# A minibinder on the W52 and R107 face of a TlpA family protein

## The starting design and its seat

The target is a TlpA family protein disulfide reductase from Akkermansia sp., possibly one domain of it. Proteins of this family typically share the thioredoxin fold, with a pair of cysteines at the active site.

Target sequence: MGKPLSEWSSMPSGPLAEEMKGQTYMLEDGKLKKKDGKLNAKYFILYFSASWCGPCCRNAPHSVESYNKVVKENPDVEVIMCNLDQNLEAAQKWAAANNMPWPVLLRKDLTEMAKKVAPRGIPTMVLMDKDGKALQSSQNMEQLVKAAGSSRPSR

The binder is a helical minibinder of 65 residues.

Starting binder sequence: NKEEEEEIEELFKFSLSIIKEFGSEEHVKILEKSYEEVKEEDDYPFFKIIATNLLMNAIERKLNQ

Folding the sequences together gives this model.
């Protein structure tokens, strides 16, 4: 008596991932192309940012370094940039300029959960569980990844 | 809600006047497009972010002249 298929299909895709499925872009060969990130992550960091924002531009290279260090190989956490640029062309130019490694939601495609947690200012990162509950906000990606690790259910 | 809609319109008009005077033509276009895209109350937070950041940029440009 093996495991039922429904048990396998119930593995960890939550409402937040379902809203983003088919909606994000990733940089490939200098262009943003539709591609999903780690939809099975236990936690998501919604990273609100824009290329017209000076502090955001200063933050972006540090965030790329942090992503490559603590997120890229971590199956439990994904970063989604909620990009507030005016269109795909602007977001693409900026992503290419920084070799951005994360999935991007364009302004027009921001999800209901992203809208509910929109910060007062940018750059801001919001750590969320897969059910869309906001847990913590910061401008420091590594801090949020550590916070996600300490939230891990043990029993 | 009518009160929040009026607040957004007032923010747009104020920001536009400042950005036209001290900001860039590119930033004027960004502000205008962002305002045109406000269709529902759940767009208000994103417009506020955009307008506020463009305002601060314009103010910084003026102070650094």
């Amino acid at each position: 008596m093996g495991k039922p298929l429904s048990e396998w299909s119930s593995m960890p895709s939550g409402p937040l991932a379902e809203e983003m499925k088919g909606q994000t872009y990733m940089l490939e060969d200098g262009k943003l192309k539709k591609k999903d990130g780690k939809l099975n992550a236990k936690y998501f960091i919604l990273y609100f940012s824009a290329s017209w924002c000076g502090p955001c531009c200063r933050n972006a290279p540090h965030s790329v370094e942090s992503y490559n260090k603590v997120v890229k190989e971590n199956p439990d956490v994904e970063v989604i940039m909620c990009n507030l640029d005016q269109n795909l062309e602007a977001a693409q130019k900026w992503a290419a300029a920084n070799n951005m490694p994360w999935p991007v939601l364009l302004r027009k495609d921001l999800t209901e959960m992203a809208k509910k947690v929109a910060p007062r200012g940018i750059p801001t990162m919001v750590l969320m569980d897969k059910d869309g509950k906001a847990l913590q906000s910061s401008q420091n990606m590594e801090q949020l990844v550590k916070a996600a690790g300490s939230s891990r259910p043990s029993r | 809600n009518k009160e929040e809609e009026e607040e957004i319109e007032e923010l747009f008009k104020f920001s536009l006047s400042i950005i036209k005077e001290f900001g860039s033509e590119e930033h004027v276009k960004i502000l205008e497009k962002s305002y045109e895209e406000v269709k529902e109350e759940d767009d208000y937070p994103f417009f506020k972010i955009i307008a506020t950041n463009l305002l601060m940029n314009a103010i910084e440009r003026k102070l650094n002249q």

Structures and verdicts alike are computed: each ranking reflects a predicted interface, not a measured affinity.

The starting design lies against the target with helix 2, helix 3 and the loop between them. Binder residues I30, I50, N53 and L54 gather around target W52, while I49 rests on L84, P119 and I122. F46 covers a broader patch formed by F48, L84, R107, L110, K115 and A118. At the edge, K33 lies on Q86 and D43 forms a salt bridge with R107, but D42 sits near E112, which carries the same charge. Each candidate below is compared with the reference, meaning the best-ranked design so far; the starting design is the first.

## Helix 2 beside Q86

The first candidate carries one change, K33E, in helix 2. With K33E, the binder is predicted to hold the target more firmly, and it becomes the reference. E33 still rests on Q86, as K33 did. Elsewhere, I50 now reaches R107, and D42 no longer sits close to E112. The direct contact therefore explains little; a plausible inference is that an acidic residue suits a face bearing the basic R107 and K115.

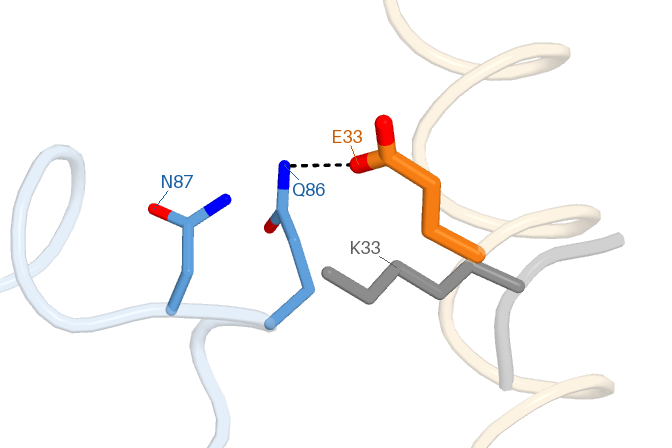
Close-up of K33E near target residues Q86 and N87, with the old side chain in gray, the new one in orange and the target in blue. These views use one predicted model apiece and draw its polar contacts as dashes; the text goes by what most predictions agree on, which may be fewer bonds.

The next candidate combines E33D and V38I in helix 2 with F47H in helix 3. Swapping in these changes is predicted to leave a weaker binder of the target, so the reference stands. D33 loses the contact with Q86, and positions 38 and 47 lose their slight touches on R107. E37 gains a salt bridge with R107, but D42 and D43 let go of K115. Aspartate keeps the charge of glutamate on a shorter side chain, which may be why it falls short of Q86; the share of each change remains unknown.

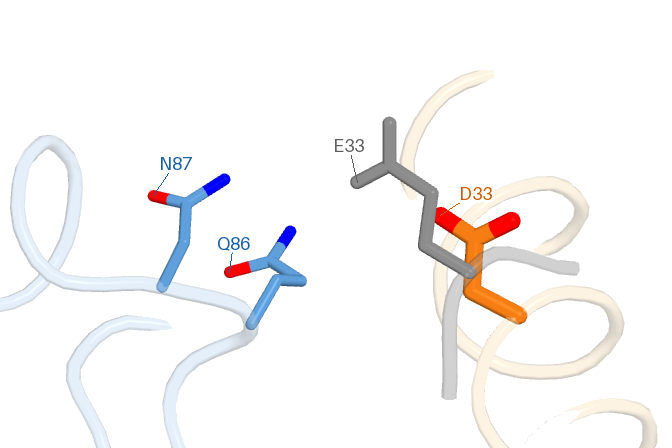
Close-up of E33D near target residues Q86 and N87.

## The surface around W52

The next candidate brings together I30S, E33D, F47I and N53L. In this variant, the bond with the target is predicted to be far weaker than in the reference, which is kept. I30 and N53 had both rested on W52, E33 on Q86, and F47 had grazed R107. The model finds no dependable placement for the changed binder, so its new contacts cannot be read. Serine is smaller and more polar than isoleucine, and probably covers W52 poorly, but the other changes may share the blame.

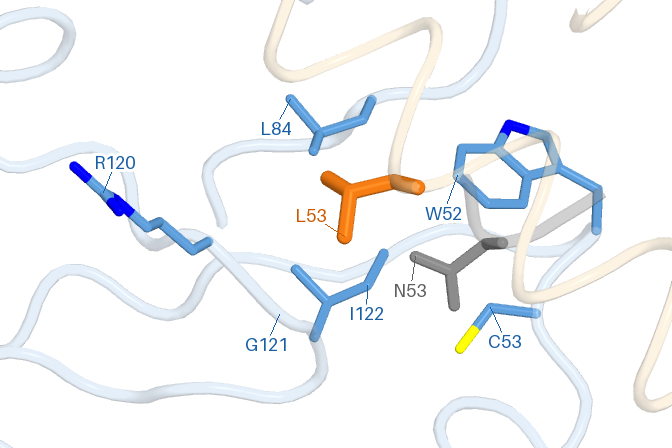
Close-up of N53L near target residues W52, C53, L84, R120, G121 and I122.

A further candidate pairs H27Q in helix 2 with I50F in helix 3. The complex formed by the target and this binder is likely far looser than with the reference, which does not change. H27 had no steady contact to lose, whereas I50 rested on W52 and R107. Again the binder's position is unresolved. Phenylalanine is bulkier than isoleucine and may not fit the space beside W52, though H27Q cannot be excluded as a cause.

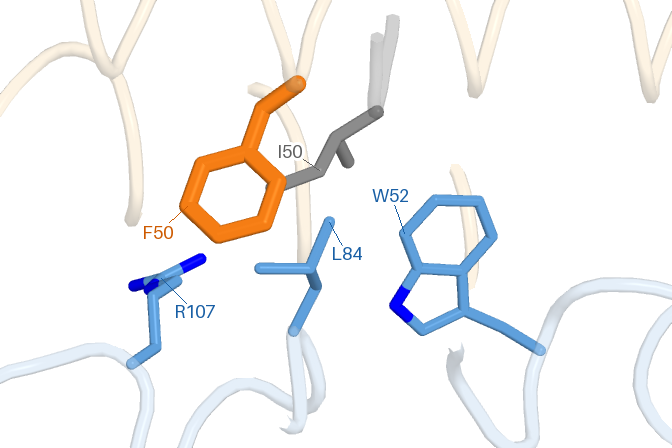
Close-up of I50F near target residues W52, L84 and R107.

H27L, I49W and N53A are introduced together in the next candidate. This variant of the binder is predicted to bind the target far less tightly than the reference, which again remains. I49 had rested on P119, R120 and I122, and N53 on W52. With no reliable pose, the fate of those contacts is unknown. Tryptophan is much larger than isoleucine and alanine is smaller than asparagine, so a poor fit at either position is possible.

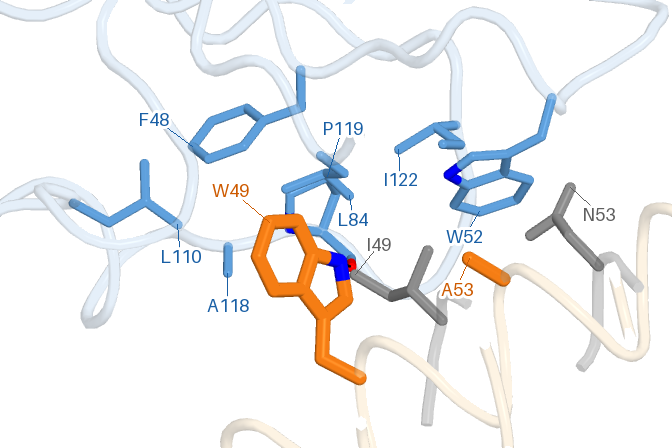
Close-up of I49W and N53A near target residues F48, W52, L84, L110, A118, P119 and I122.

The following candidate changes neighbouring residues in helix 3, N53T and L54M. After these changes, the binder is predicted to bind more tightly, and both are carried into the new reference. T53 keeps W52 and adds C53 and I122, while M54 settles on W52, which L54 had only grazed. H27 also gains a side-chain hydrogen bond to the backbone of W52, and I49 reaches G121. In exchange, the D42 and D43 contacts with K115 and the I50 contact with R107 are lost. Threonine's methyl group probably suits this mostly nonpolar spot better than asparagine's amide, but the pair is not separated.

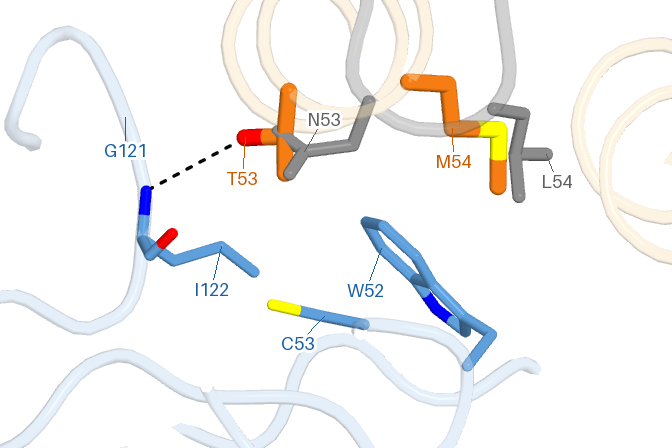
Close-up of N53T and L54M near target residues W52, C53, G121 and I122.

## The charged margin of helix 2 and the loop

Next come E26P and E33A, both in helix 2. With them, the binder is predicted to hold the target far less firmly, and the reference is unchanged. E26 had lightly touched W52 and E33 had lightly touched Q86; neither replacement keeps a steady contact. I49 also loses G121, and T53 loses I122. Proline fits poorly within a helix, so E26P may disturb more than its own small contact, although E33A also removes a charge.

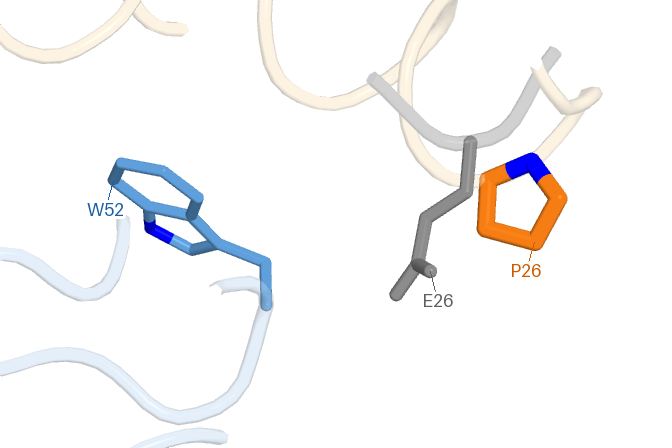
Close-up of E26P near target residue W52.

Another candidate joins E26M in helix 2 to D42A in the loop. Swapping in both is predicted to leave a far weaker binder of the target, and neither is retained. M26 brushes W52 just as E26 did, but A42 loses the light touch on K115. N57 gains P55 while I49 loses I122. Alanine removes a negative charge near the basic K115, a possible cost, yet such modest shifts hardly account for so large a drop.

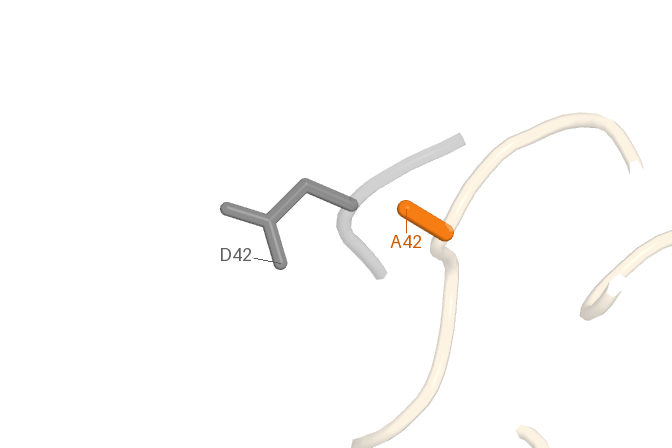
Close-up of D42A, with no target residue close enough to be drawn.

The next candidate carries I30F, E33D, D42E and T53S. In this variant, the bond with the target is predicted to be far weaker than in the reference, which stays in place. I30 had rested on W52 and Q86, and T53 on W52, C53 and I122; E33 and D42 had only grazed Q86 and K115. The altered binder has no trustworthy pose. Serine lacks threonine's methyl group and phenylalanine is bulkier than isoleucine, so either could spoil the fit around W52, but the group cannot be untangled.

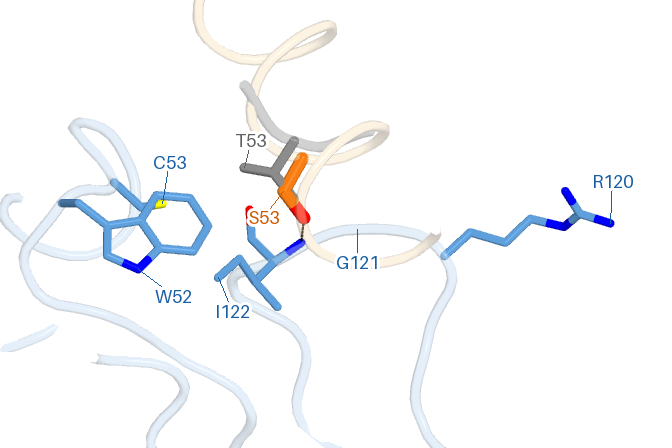
Close-up of T53S near target residues W52, C53, R120, G121 and I122.

## From F46 to the W52 backbone

F46I and M54V, both in helix 3, form the next candidate. The complex formed by the target and this binder is likely far looser than with the reference, so neither change is kept. I46 gives up L84, K115 and A118, holds L110 and gains R107. V54 still rests on W52. D43 regains its salt bridge with K115 and I50 its contact with R107, but I30 leaves Q86 and S34 loses a hydrogen bond to R107. Valine is shorter than methionine and may cover W52 less well, though the pair leaves this open.

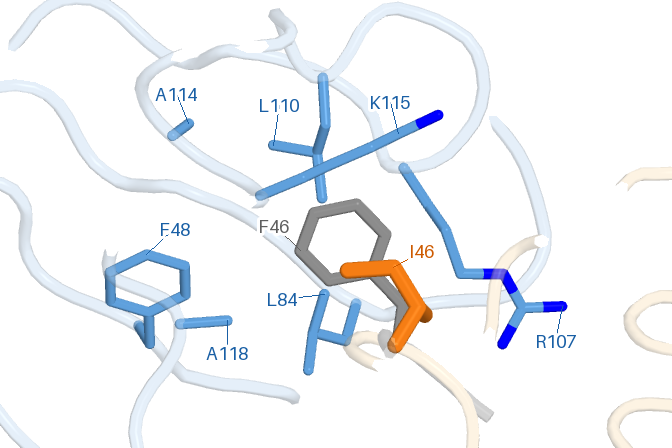
Close-up of F46I near target residues F48, L84, R107, L110, A114, K115 and A118.

The next candidate makes adjacent changes at the start of helix 2, E26W and H27F. This variant is predicted to bind the target far less tightly than the reference, which holds its place. E26 had only brushed W52, while the H27 side chain had bonded to the W52 backbone. The new pose is too uncertain to interpret. Phenylalanine's side chain cannot form a conventional hydrogen bond like histidine's, a likely loss, but the bulky tryptophan beside it may matter as well.

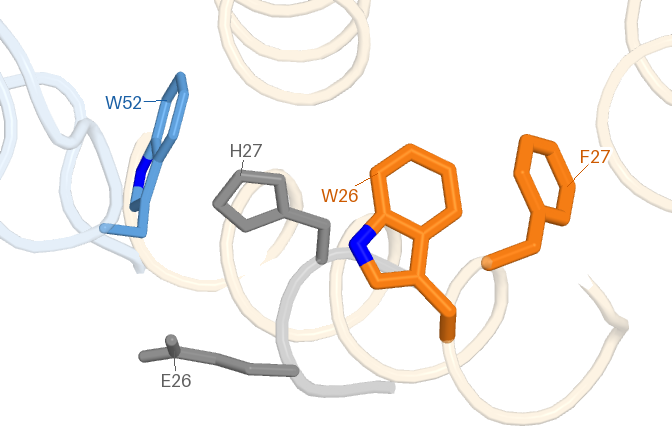
Close-up of H27F and E26W near target residue W52, with the variant laid onto the earlier design's pose.

## The C53 to P55 end

Here the candidate combines E21K and F22Y in helix 1 with N57M in helix 3. After these changes, the binder is expected to bind more tightly, and all of them enter the new reference. Positions 21 and 22 have no steady target contact before or after. N57 had none either, but M57 rests on C53 and P55. Methionine's long nonpolar side chain probably suits this surface better than polar asparagine, though the helix 1 changes are not ruled out as contributors.

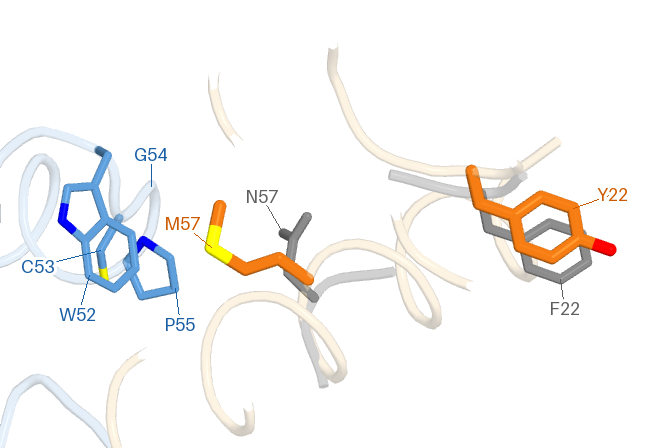
Close-up of N57M and F22Y near target residues W52, C53, G54 and P55.

## The P119 to I122 loop and the K115 corner

I49L and I50L are tested together in helix 3. With both, the binder is predicted to hold the target far less firmly, and the reference persists. L49 loses A118 but adds F48 and R120 to the L84, P119, G121 and I122 contacts; L50 stays on W52. F46 loses L84, and D42 again lies near the like-charged E112. That repulsion may contribute, but the contacts do not explain the size of the fall.

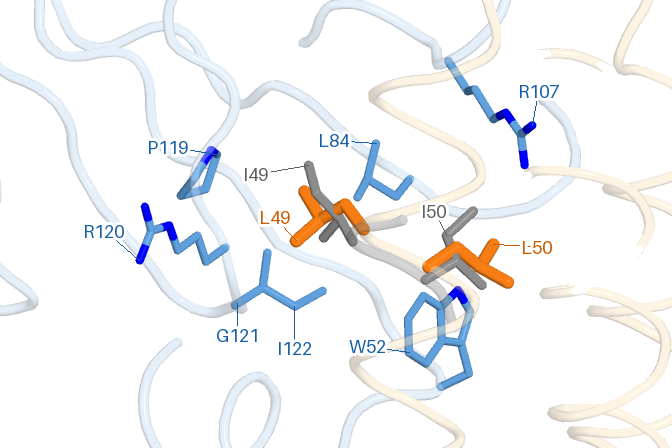
Close-up of I49L and I50L near target residues W52, L84, R107, P119, R120, G121 and I122.

The next candidate places D43S in the loop and F46R in helix 3. Swapping in these changes is predicted to leave a weaker binder of the target, and the reference is retained. S43 loses the light touch on K115. R46 keeps L110 and bonds through its side chain to the backbone of R107, but abandons L84, A114, K115 and A118. S34 also loses its bond to R107 and I49 leaves I122, while T52 gains R120. Placing arginine close to R107 sets like charges together, a probable penalty.

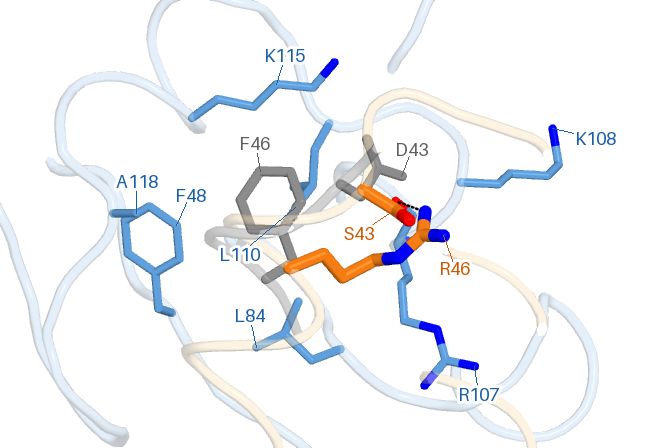
Close-up of F46R and D43S near target residues F48, L84, R107, K108, L110, K115 and A118.

P45F and M54I, both in helix 3, make up another candidate. In this variant, the bond with the target is predicted to be far weaker than in the reference, which carries on unchanged. F45 loses light touches on K115 and A118, while I54 remains on W52. I30 leaves Q86, S34 loses R107 and F46 leaves A114. Isoleucine is shorter than methionine, so it may cover W52 less fully, but P45F could equally be responsible.

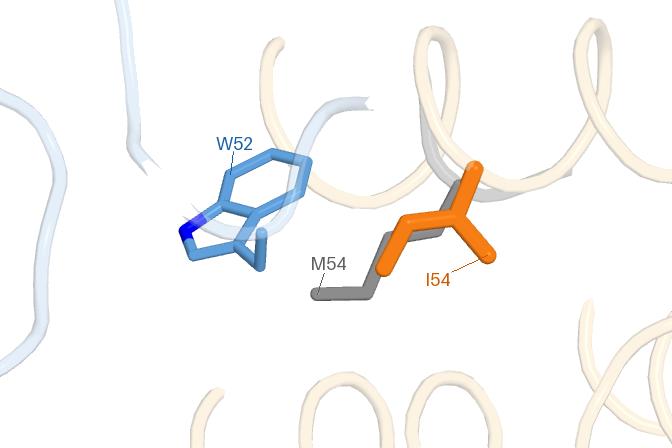
Close-up of M54I near target residue W52.

The next candidate carries I30Q, S34D, I49Y and M57N. The complex formed by the target and this binder is likely far looser than with the reference, and none of the changes is adopted. I30 had covered W52 and Q86, S34 had bonded to R107, I49 had spanned L84 and the A118 to I122 stretch, and M57 had covered C53 and P55. No replacement contact can be trusted. Glutamine and asparagine put polar groups where nonpolar ones had rested, a likely but unisolated cost.

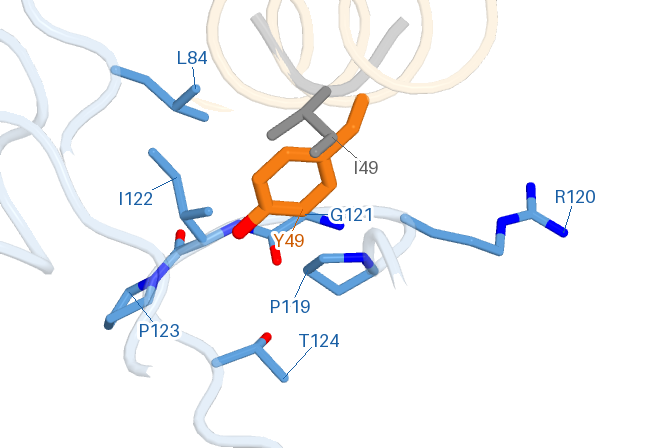
Close-up of I49Y near target residues L84, P119, R120, G121, I122, P123 and T124, with the variant laid onto the earlier design's pose.

V38L in helix 2 is then combined with F46I in helix 3. This variant is predicted to bind the target more tightly than the reference, and both changes are carried forward. L38 now grazes R107. I46 retains L110 and K115 and gains R107, but leaves L84, A114 and A118. Isoleucine is still nonpolar, so the patch keeps a suitable character, yet the contacts do not show why a smaller residue should do better here.

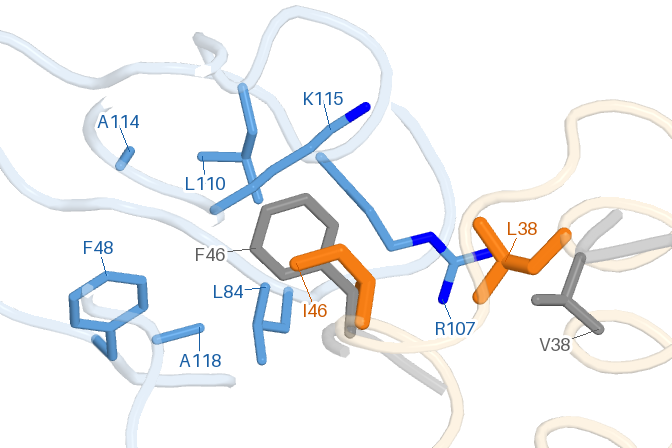
Close-up of F46I and V38L near target residues F48, L84, R107, L110, A114, K115 and A118.

The next candidate changes S24T and D43E in loops, E32K in helix 2 and P45V in helix 3. After these changes, the binder is predicted to bind more tightly, and all of them join the reference. E43 preserves the salt bridge with K115, and V45 lightly touches K115 and A118, where P45 had no steady contact. Positions 24 and 32 touch nothing steadily before or after. Glutamate keeps the acidic charge that suits K115, but which change brings the gain is unresolved.

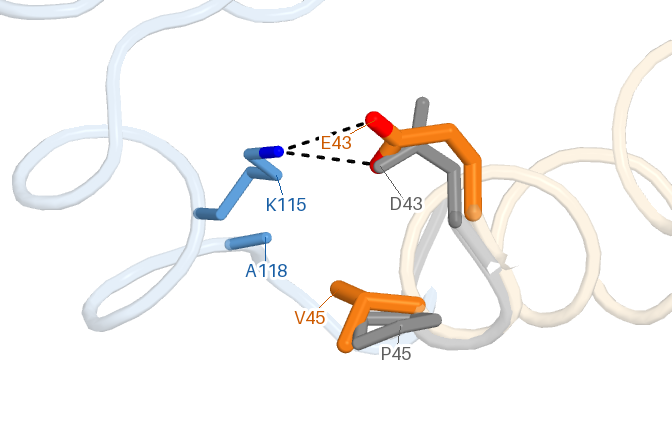
Close-up of D43E and P45V near target residues K115 and A118.

## The complete interface

This reference is the best design overall, and it is predicted to be far better than the starting design.

Final binder sequence: NKEEEEEIEELFKFSLSIIKKYGTEEHVKILKESYEELKEEDEYVIFKIIATTMLMMAIERKLNQ

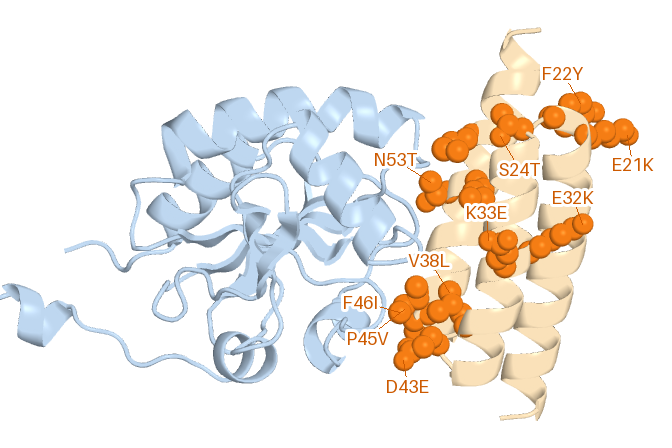
The whole final complex, with the target in pale blue, the binder in pale orange and the side chains that differ from the start shown as orange spheres.

## What this target wants from a binder

The predictions favor a nonpolar helix 3 laid across W52 and the A118 to I122 stretch. I49 and I50 serve best as isoleucine among the residues tried, since every candidate altering them ranks far lower, though always with other changes present. Threonine at 53 and methionine at 54 arrive together in a better design, and each later replacement there appears in a poorer one. Methionine at 57 suits C53 and P55. At 46, a nonpolar residue is favored: isoleucine appears in both a poorer and a better candidate, so its partners or background matter, while arginine near R107 looks unwise.

On helix 2, I30 is best left as a nonpolar cover for W52 and Q86, and H27 as a polar partner for the W52 backbone. Glutamate at 33 has the clearest support, because K33E is tested alone; the shorter aspartate and uncharged alanine appear only in poorer candidates. An acidic residue at 43 suits K115, and S34 and E37 suit R107. Proline, methionine and tryptophan at 26 all accompany large predicted losses. The features to avoid are therefore bulky replacements at 49 and 50, polar ones at 30, and basic ones facing R107, with the caution that most of these lessons come from changes made together.